# Nanobody variants against a tetratricopeptide repeat protein

Target, a tetratricopeptide repeat protein: MSRIEKLLEFMKTSGKDSFLQHALALEYIKVDKDEEARKLFNELLLREPTYIGSYYHLGKLLERVADFDKAIRIYKRGMEEAKKAGDQHSYNELQGALEDLEE

Starting nanobody, numbered sequentially along the chain: EVQLVESGGGLVQPGGSLTLSCAASGFPFSIFNMAWYRQAPGKKRELVAGITSGGSTKYMDSVKGRFTISRDNAKNSVYLQMNSLRAEDTAVYYCATSVDNSPTIYVSDSDYDLWGQGTLVTVSS

Computed backbone of the complex, before any changes:
């Protein structure tokens, strides 16, 4: 059973879970299912805007599909949440991605 | 589970009125901006009106003075009151929201991340 199939099966019994949705989105990225990954990140971050780890990966996905303006806004949104949570590591990671994109 | 559901569309005569509703579920509605879009047959989807989480509103020129957007955070709903309807208002109307929660209302539909299925408004004599 593929990792995607295992995650989907586990989600049937566990309901909506941001950790599982994030993990599944990353697996979809590995197999070039960008639209499926984007949908999962969007659902996750609408439901739980404080799930800071997903902003970086959503931003990188948006860069891959050449939606640079949206990627900038997503990085900035993630930096706001990281600052509110006192998560300096995530803030620095998102800031680095934003600065690289704006060069 | 995260979803938007529009209702209130129908057939109405020119000069008539309708109220559209959009019910949100599965997310903290009160902190997100909401927008109404419409798509007429053969045309691209266009912004009609938007409302920020703070209550600030934006209207396209074609609907100013005729349409009013409002929200009720206790009911997780956004509304579009449409008055003085014209034939050119015939379209499928959608509500939408965006993950990035900007303080401004976006005009481009590509900036919105969650969409309802739409409700049809037909303005015909």
């Amino acid at each position: 059973m593929s990792r995607i199939e295992k995650l989907l099966e586990f989600m049937k019994t566990s309901g909506k879970d941001s950790f599982l949705q994030h993990a599944l989105a990353l697996e979809y990225i590995k197999v070039d299912k960008d639209e499926e990954a984007r949908k999962l990140f969007n659902e996750l971050l609408l439901r739980e805007p404080t799930y800071i780890g997903s902003y970086y990966h959503l931003g990188k996905l948006l860069e891959r599909v050449a939606d640079f303006d949206k990627a900038i806004r997503i990085y900035k949104r993630g930096m706001e949440e990281a600052k509110k949570a006192g998560d300096q590591h995530s803030y620095n990671e998102l800031q680095g991605a934003l600065e690289d994109l704006e060069e | 589970e995260v979803q938007l559901v529009e209702s209130g569309g129908g057939l109405v005569q020119p000069g008539g009125s309708l109220t559209l509703s959009c019910a949100a579920s599965g997310f903290p509605f009160s902190i997100f901006n909401m927008a109404w879009y419409r798509q007429a047959p053969g045309k691209k989807r266009e912004l009609v009106a938007g409302i920020t989480s703070g209550g600030s509103t934006k209207y396209m020129d074609s609907v100013k003075g005729r349409f009013t957007i409002s929200r009720d955070n206790a009911k997780n709903s956004v509304y579009l009151q449409m008055n003085s309807l014209r034939a050119e208002d015939t379209a499928v109307y959608y509500c939408a929201t965006s993950v990035d929660n900007s303080p401004t209302i976006y005009v481009s539909d590509s900036d919105y991340d969650l969409w309802g299925q739409g409700t049809l408004v037909t303005v015909s004599s």

All structures and binding outcomes here were predicted from modelled complexes of target and binder, and none was measured.

## CDR3 against target L46, K70 and R73

Introduced into the starting nanobody, which served as the baseline, S98G produced a large loss in predicted binding. Binder S98, in CDR3, had formed a hydrogen bond with target K70, whereas the glycine design could not be placed on the target with confidence. Glycine has no hydroxyl and frees the backbone, so both a polar contact and some of the loop's shape may have been lost.

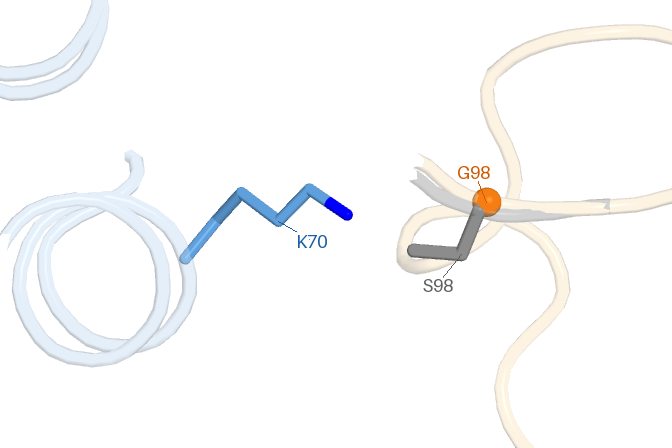
S98G laid onto the baseline pose near target K70, with the old side chain in gray, the new one in orange and target residues in blue. Each close-up shows one of several predicted models, with close polar atoms joined by dashes; some don't hold up in repeat predictions, and the text doesn't count them.

Predicted binding under T97Q was severely impaired. Binder T97, at the base of CDR3, had only grazed target L46, and the glutamine design had no reliable bound arrangement. So light a contact did not explain so large a loss, although a compact side chain may have mattered to the loop itself.

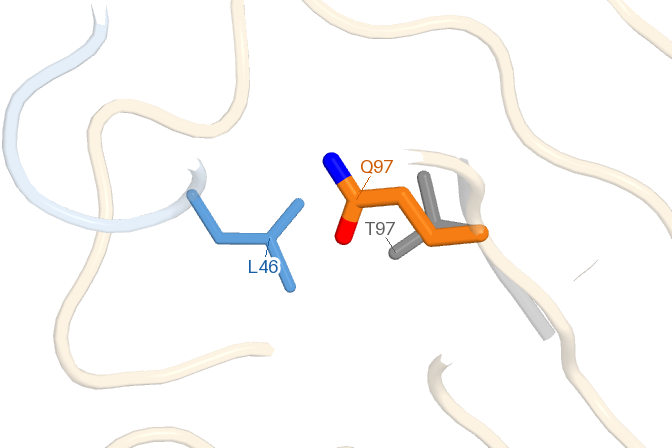
T97Q in the binder, shown with target L46.

Consider V99L, which greatly worsened modelled binding. Binder V99 had nestled against target N42, L45, L46 and I74, a mostly hydrophobic patch. Leucine kept the nonpolar character but added a carbon and moved the branch point outward, and no convincing complex emerged. The patch therefore seemed to select for size and shape as well as hydrophobicity.

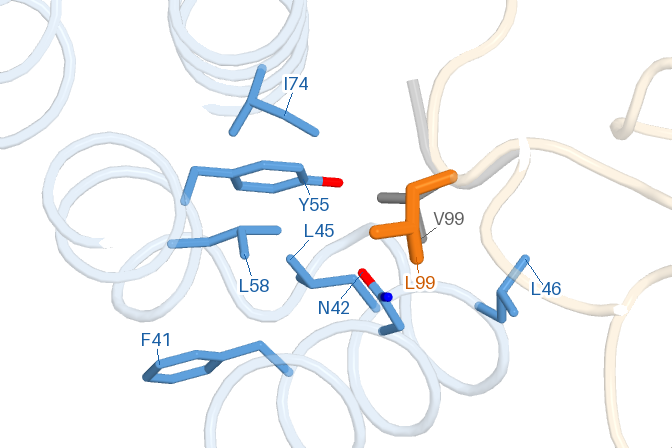
V99L laid onto the baseline pose, among target residues including N42, L45, L46 and I74.

Per the model, binding after D100E moved far below the baseline. Binder D100 had made salt bridges with target K70 and R73 while also resting against R73. Glutamate carried the same charge, yet the design's position on the target became uncertain. Its extra methylene probably put the carboxylate where it could no longer serve both basic residues.

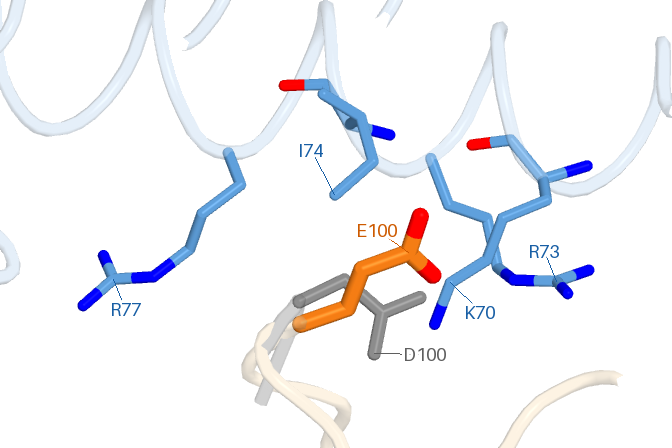
D100E overlaid on the baseline pose, with target K70, R73, I74 and R77.

With S98T, the binder's predicted hold on the target loosened. Threonine retained a hydroxyl that could in principle replace serine's hydrogen bond to target K70, but the complex was too uncertain to show whether it did. The added methyl group may have crowded the site or turned the hydroxyl away.

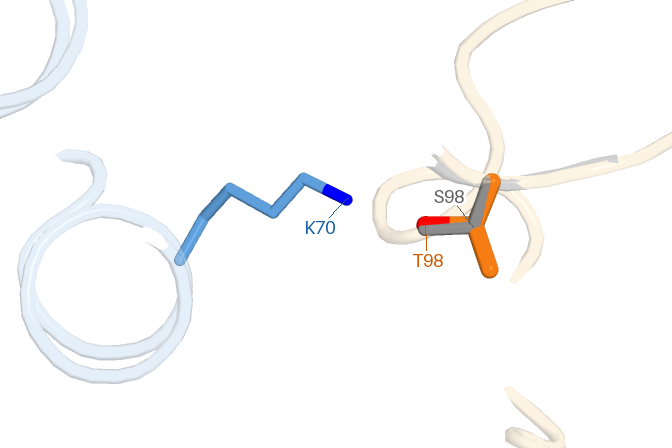
S98T laid onto the baseline pose, beside target K70.

Introduced into the baseline, T97V produced a loss in computed binding. Valine replaced the hydroxyl of binder T97 with a methyl group, a plausible match for the neighbouring target L46, but the design found no dependable placement. The loss was smaller than with glutamine, suggesting that threonine's shape helped and that its hydroxyl also had a role.

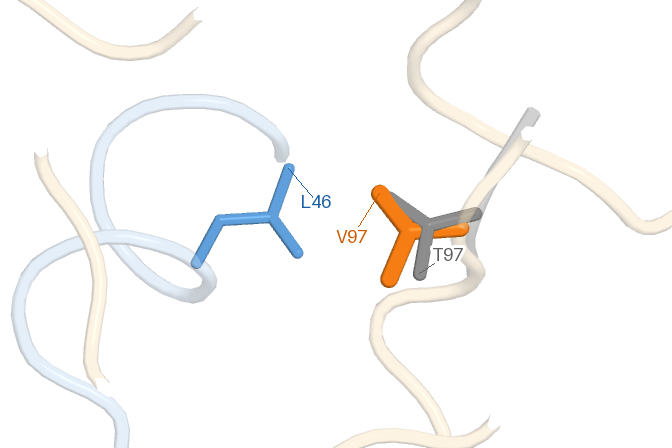
T97V in the binder, shown with target L46.

## CDR1 and CDR3 around target P49, K70 and R77

Modelled binding under F32L was heavily impaired. The ring of binder F32, in CDR1, had lain against target L46 and P49, and the leucine design gave no trustworthy complex. A broad aromatic face suits packing against proline and leucine, and the smaller, branched side chain probably could not cover the same surface.

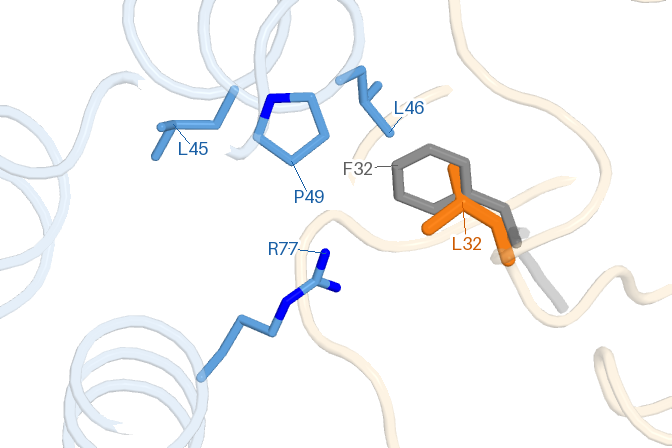
F32L in the binder, with target L45, L46, P49 and R77.

Next came N101E, which worsened predicted binding. Binder N101, in CDR3, had leaned on target R77. Glutamate offered that arginine an opposite charge, but the design was not placed well enough to establish a salt bridge. The longer side chain may have fitted poorly, or the nearby target E80 may have repelled it.

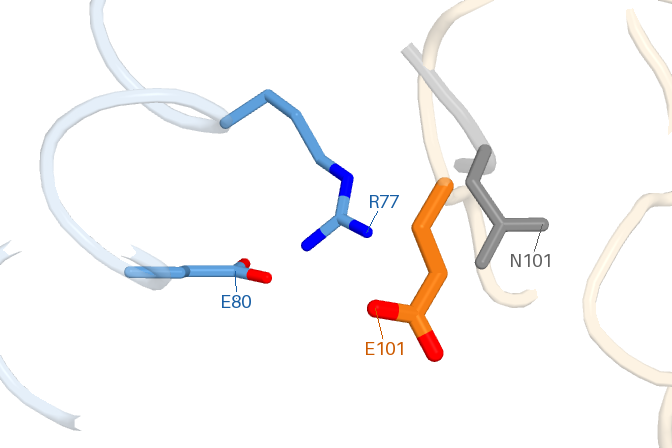
N101E overlaid on the baseline pose, with target R77 and E80.

According to the model, binding after S98W moved downward from the baseline. A bulky indole replaced the small hydroxyl side chain that had bonded to target K70, and the bound arrangement was left unresolved. Tryptophan cost less than glycine had, so bulk alone did not account for the results at this position. The shared problem may have been the loss of serine's particular hydrogen-bond geometry.

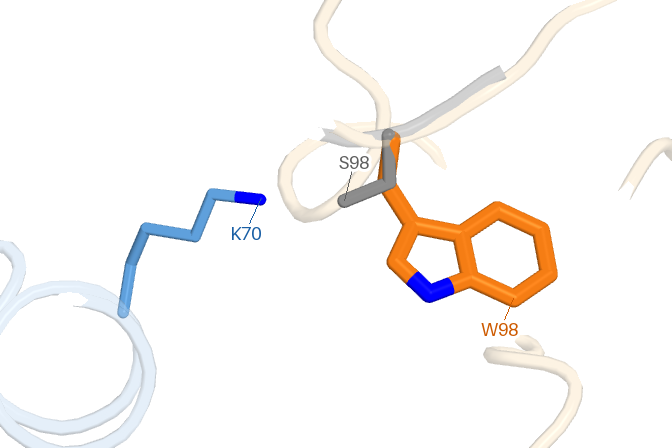
S98W laid onto the baseline pose, beside target K70.

With N101G, the modelled hold on the target loosened sharply. The substitution removed the binder side chain that had met target R77, and no clear binding mode remained. Glycine fared worse than glutamate, consistent with this position needing a side chain to support the arginine or restrain the loop. The starting nanobody was still the baseline.

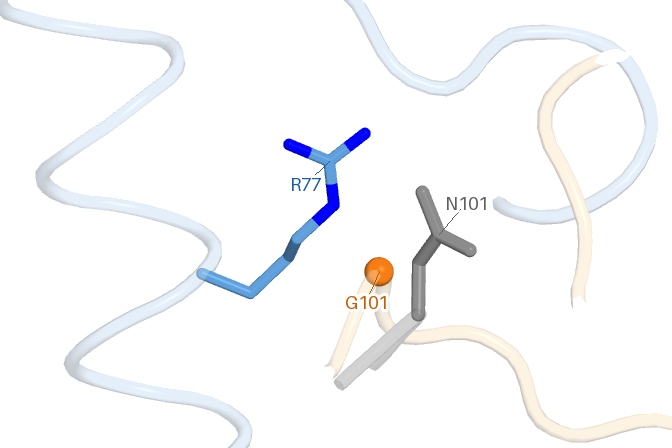
N101G overlaid on the baseline pose, with target R77.

## CDR3 along target R73 and the L46 patch

Introduced into the baseline, Y106L produced a gain in predicted binding. Binder Y106 had both lain against target R73 and hydrogen-bonded to it, and leucine kept only the packing. Elsewhere, binder D113 gained a hydrogen bond to target N42, binder P28 lost contact with target R47, and binder D111 came close to the like-charged target D67.

The tyrosine hydrogen bond thus appeared dispensable. Leucine may have suited the aliphatic stretch of the arginine and let the loop settle differently, although the contribution of each shift could not be separated. Y106L was carried forward in the new baseline.

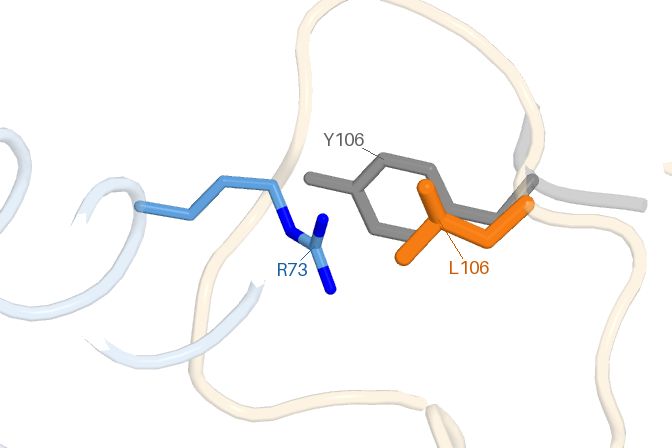
Y106L in the binder, shown with target R73.

Computed binding under V99L, now alongside Y106L, was severely impaired. Valine's contacts with target N42, L45, L46 and I74 again gave way to an uncertain complex. A large loss in both backgrounds strengthened the inference that this patch fitted the shorter, beta-branched side chain closely.

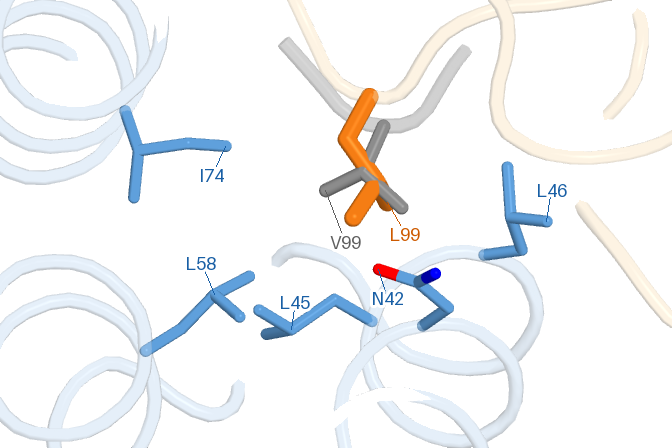
V99L in the binder, with target N42, L45, L46, L58 and I74.

Consider S102R, which made predicted binding much worse. Binder S102, in CDR3, had only brushed target R73, and the arginine design could not be positioned reliably. A long, positively charged side chain beside that arginine could have caused repulsion, crowding or both. As at binder position 97, a light contact did not mean that the residue was free to change.

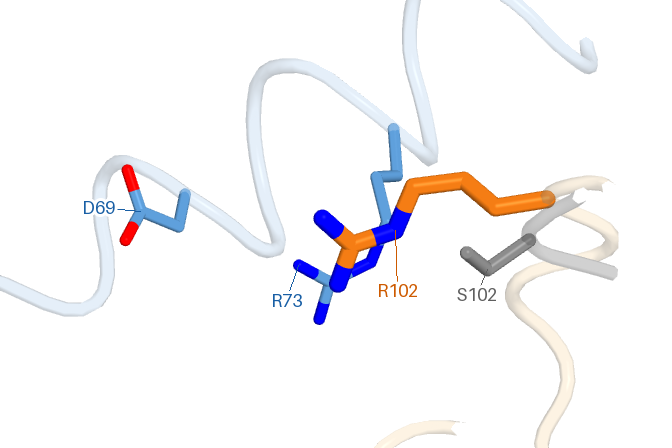
S102R laid onto the baseline pose, with target D69 and R73.

Per the model, binding after S98T moved steeply downward relative to the Y106L baseline. Serine had still been hydrogen-bonded to target K70, and threonine once more left the complex poorly defined. The penalty was greater than in the starting background, so the change at binder position 106 had apparently made no room for a branched residue here.

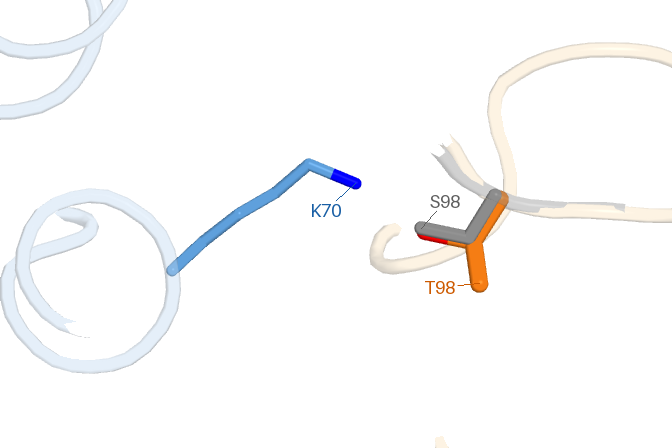
S98T overlaid on the baseline pose, with target K70.

With L114V, the binder's expected hold loosened greatly. Binder L114, at the end of CDR3, had pressed against target L46, and the valine design yielded no credible placement. Valine may have been too short to reach the same surface. The opposite exchange had been costly at binder position 99, suggesting that each residue around target L46 needed its own reach.

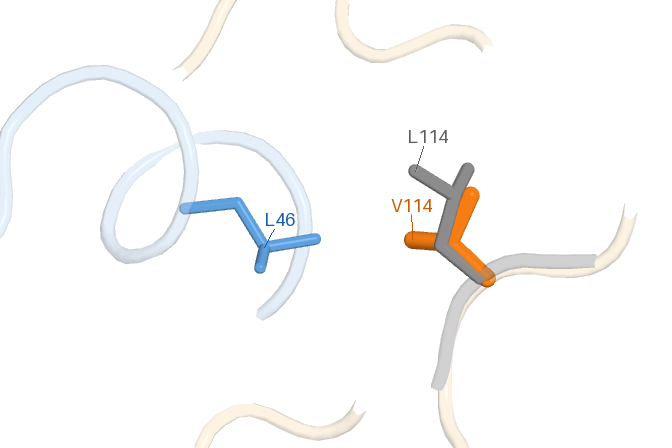
L114V laid onto the baseline pose, beside target L46.

## The C-terminal side of CDR3

Introduced into the baseline, S108D produced a gain in modelled binding. Neither serine nor aspartate at this binder position made a persistent contact with the target, so the contacts did not explain the result. Longer-range attraction to the basic target residues K70, R73 and R77 was one possibility, and an effect on loop conformation was another. S108D joined Y106L in the baseline.

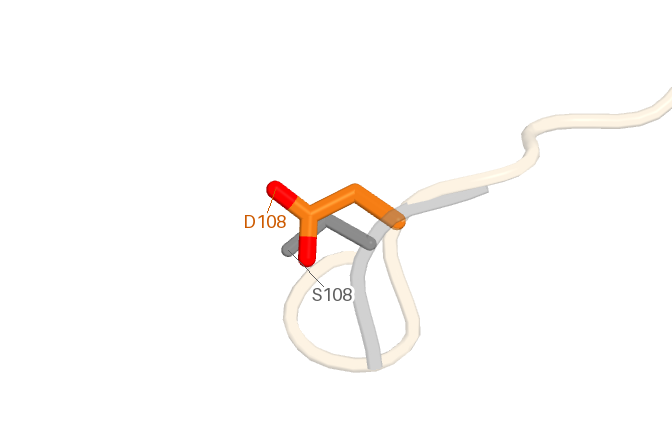
S108D in the binder, with no target residue close enough to be drawn.

Predicted binding under D113P was greatly impaired. Binder D113 had contacted target N42 and formed a salt bridge with target K70. With proline, the nanobody adopted a different pose, in which P113 sat against target F19. Removing the charge while constraining the backbone probably undid the original arrangement, and the new nonpolar contact did not compensate. The baseline kept its aspartate.

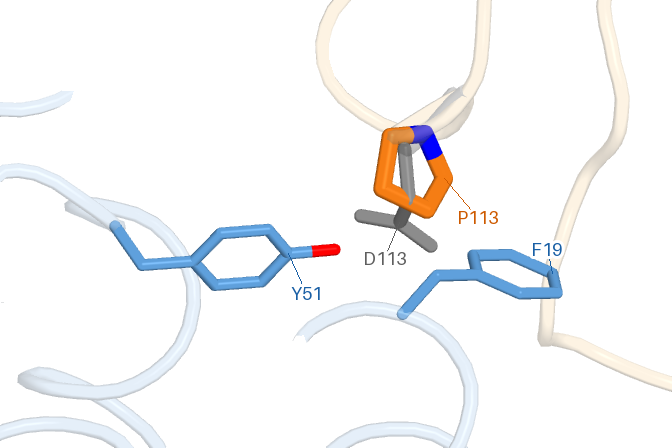
D113P with the old binder laid onto the new pose, showing target F19 and Y51.

Then came Y112W, which improved predicted binding. Binder Y112 had made no lasting target contact, and tryptophan only skimmed target K70. The clearer changes lay elsewhere: binder I31 gained a backbone hydrogen bond with target R77, binder F32 came to rest against the same arginine, and binder T97 closed onto target L46. The larger ring may have acted indirectly, adjusting how CDR1 and CDR3 met the target. The substitution was kept.

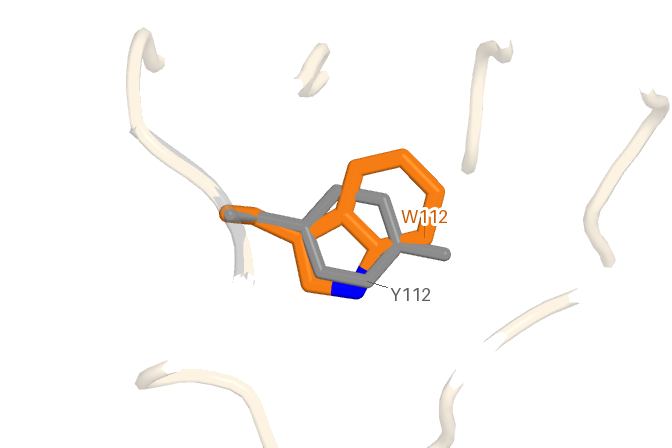
Y112W in the binder, with no target residue near enough to be drawn.

## The interface as a whole

The best design combined Y106L, S108D and Y112W. It ranked far above the starting nanobody in predicted binding, and its interface was modelled with confidence.

Its sequence was: EVQLVESGGGLVQPGGSLTLSCAASGFPFSIFNMAWYRQAPGKKRELVAGITSGGSTKYMDSVKGRFTISRDNAKNSVYLQMNSLRAEDTAVYYCATSVDNSPTILVDDSDWDLWGQGTLVTVSS

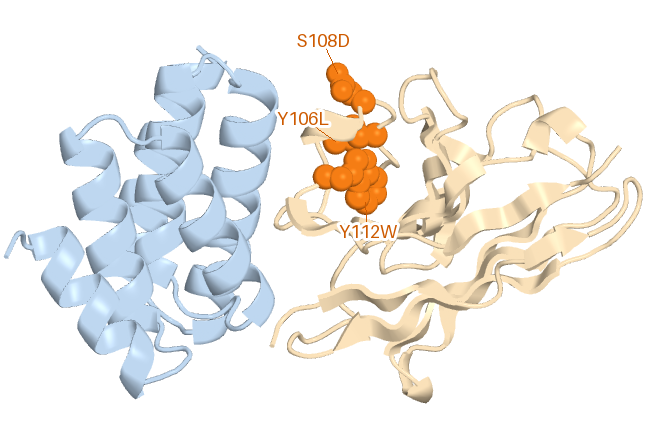
The whole final complex, with the target in pale blue, the binder in pale orange and the side chains that differ from the start as orange spheres.

The predictions favored a binder that covered two neighbouring surfaces. The first was the hydrophobic patch around target L46, met by binder V2, F27, F32, T97, V99 and L114, with binder P28, I31 and F32 covering target P49. Among the residues compared there, the models preferred an aromatic ring at binder position 32, threonine at 97, valine at 99 and the longer leucine at 114.

The second was the basic face formed by target K70, R73 and R77. Here the predictions favored serine at binder position 98 for its hydrogen bond and aspartates at 100 and 113 for their salt bridges. Binder D111 also paired with target R73, though it was never varied. Asparagine was preferred at binder position 101, where it lay against target R77 and, in the best design, hydrogen-bonded to target E80. Binder I31, V99 and D100 also held target R77 through backbone hydrogen bonds.

Around that core, the predictions favored leucine at binder position 106, aspartate at 108 and tryptophan at 112. They disfavored glycine at 98 or 101, arginine at 102 and proline at 113, as well as seemingly conservative exchanges such as S98T, V99L, D100E and L114V. Overall, they favored preserving the size and shape of the central contact residues and varying the CDR3 positions that flanked or supported them.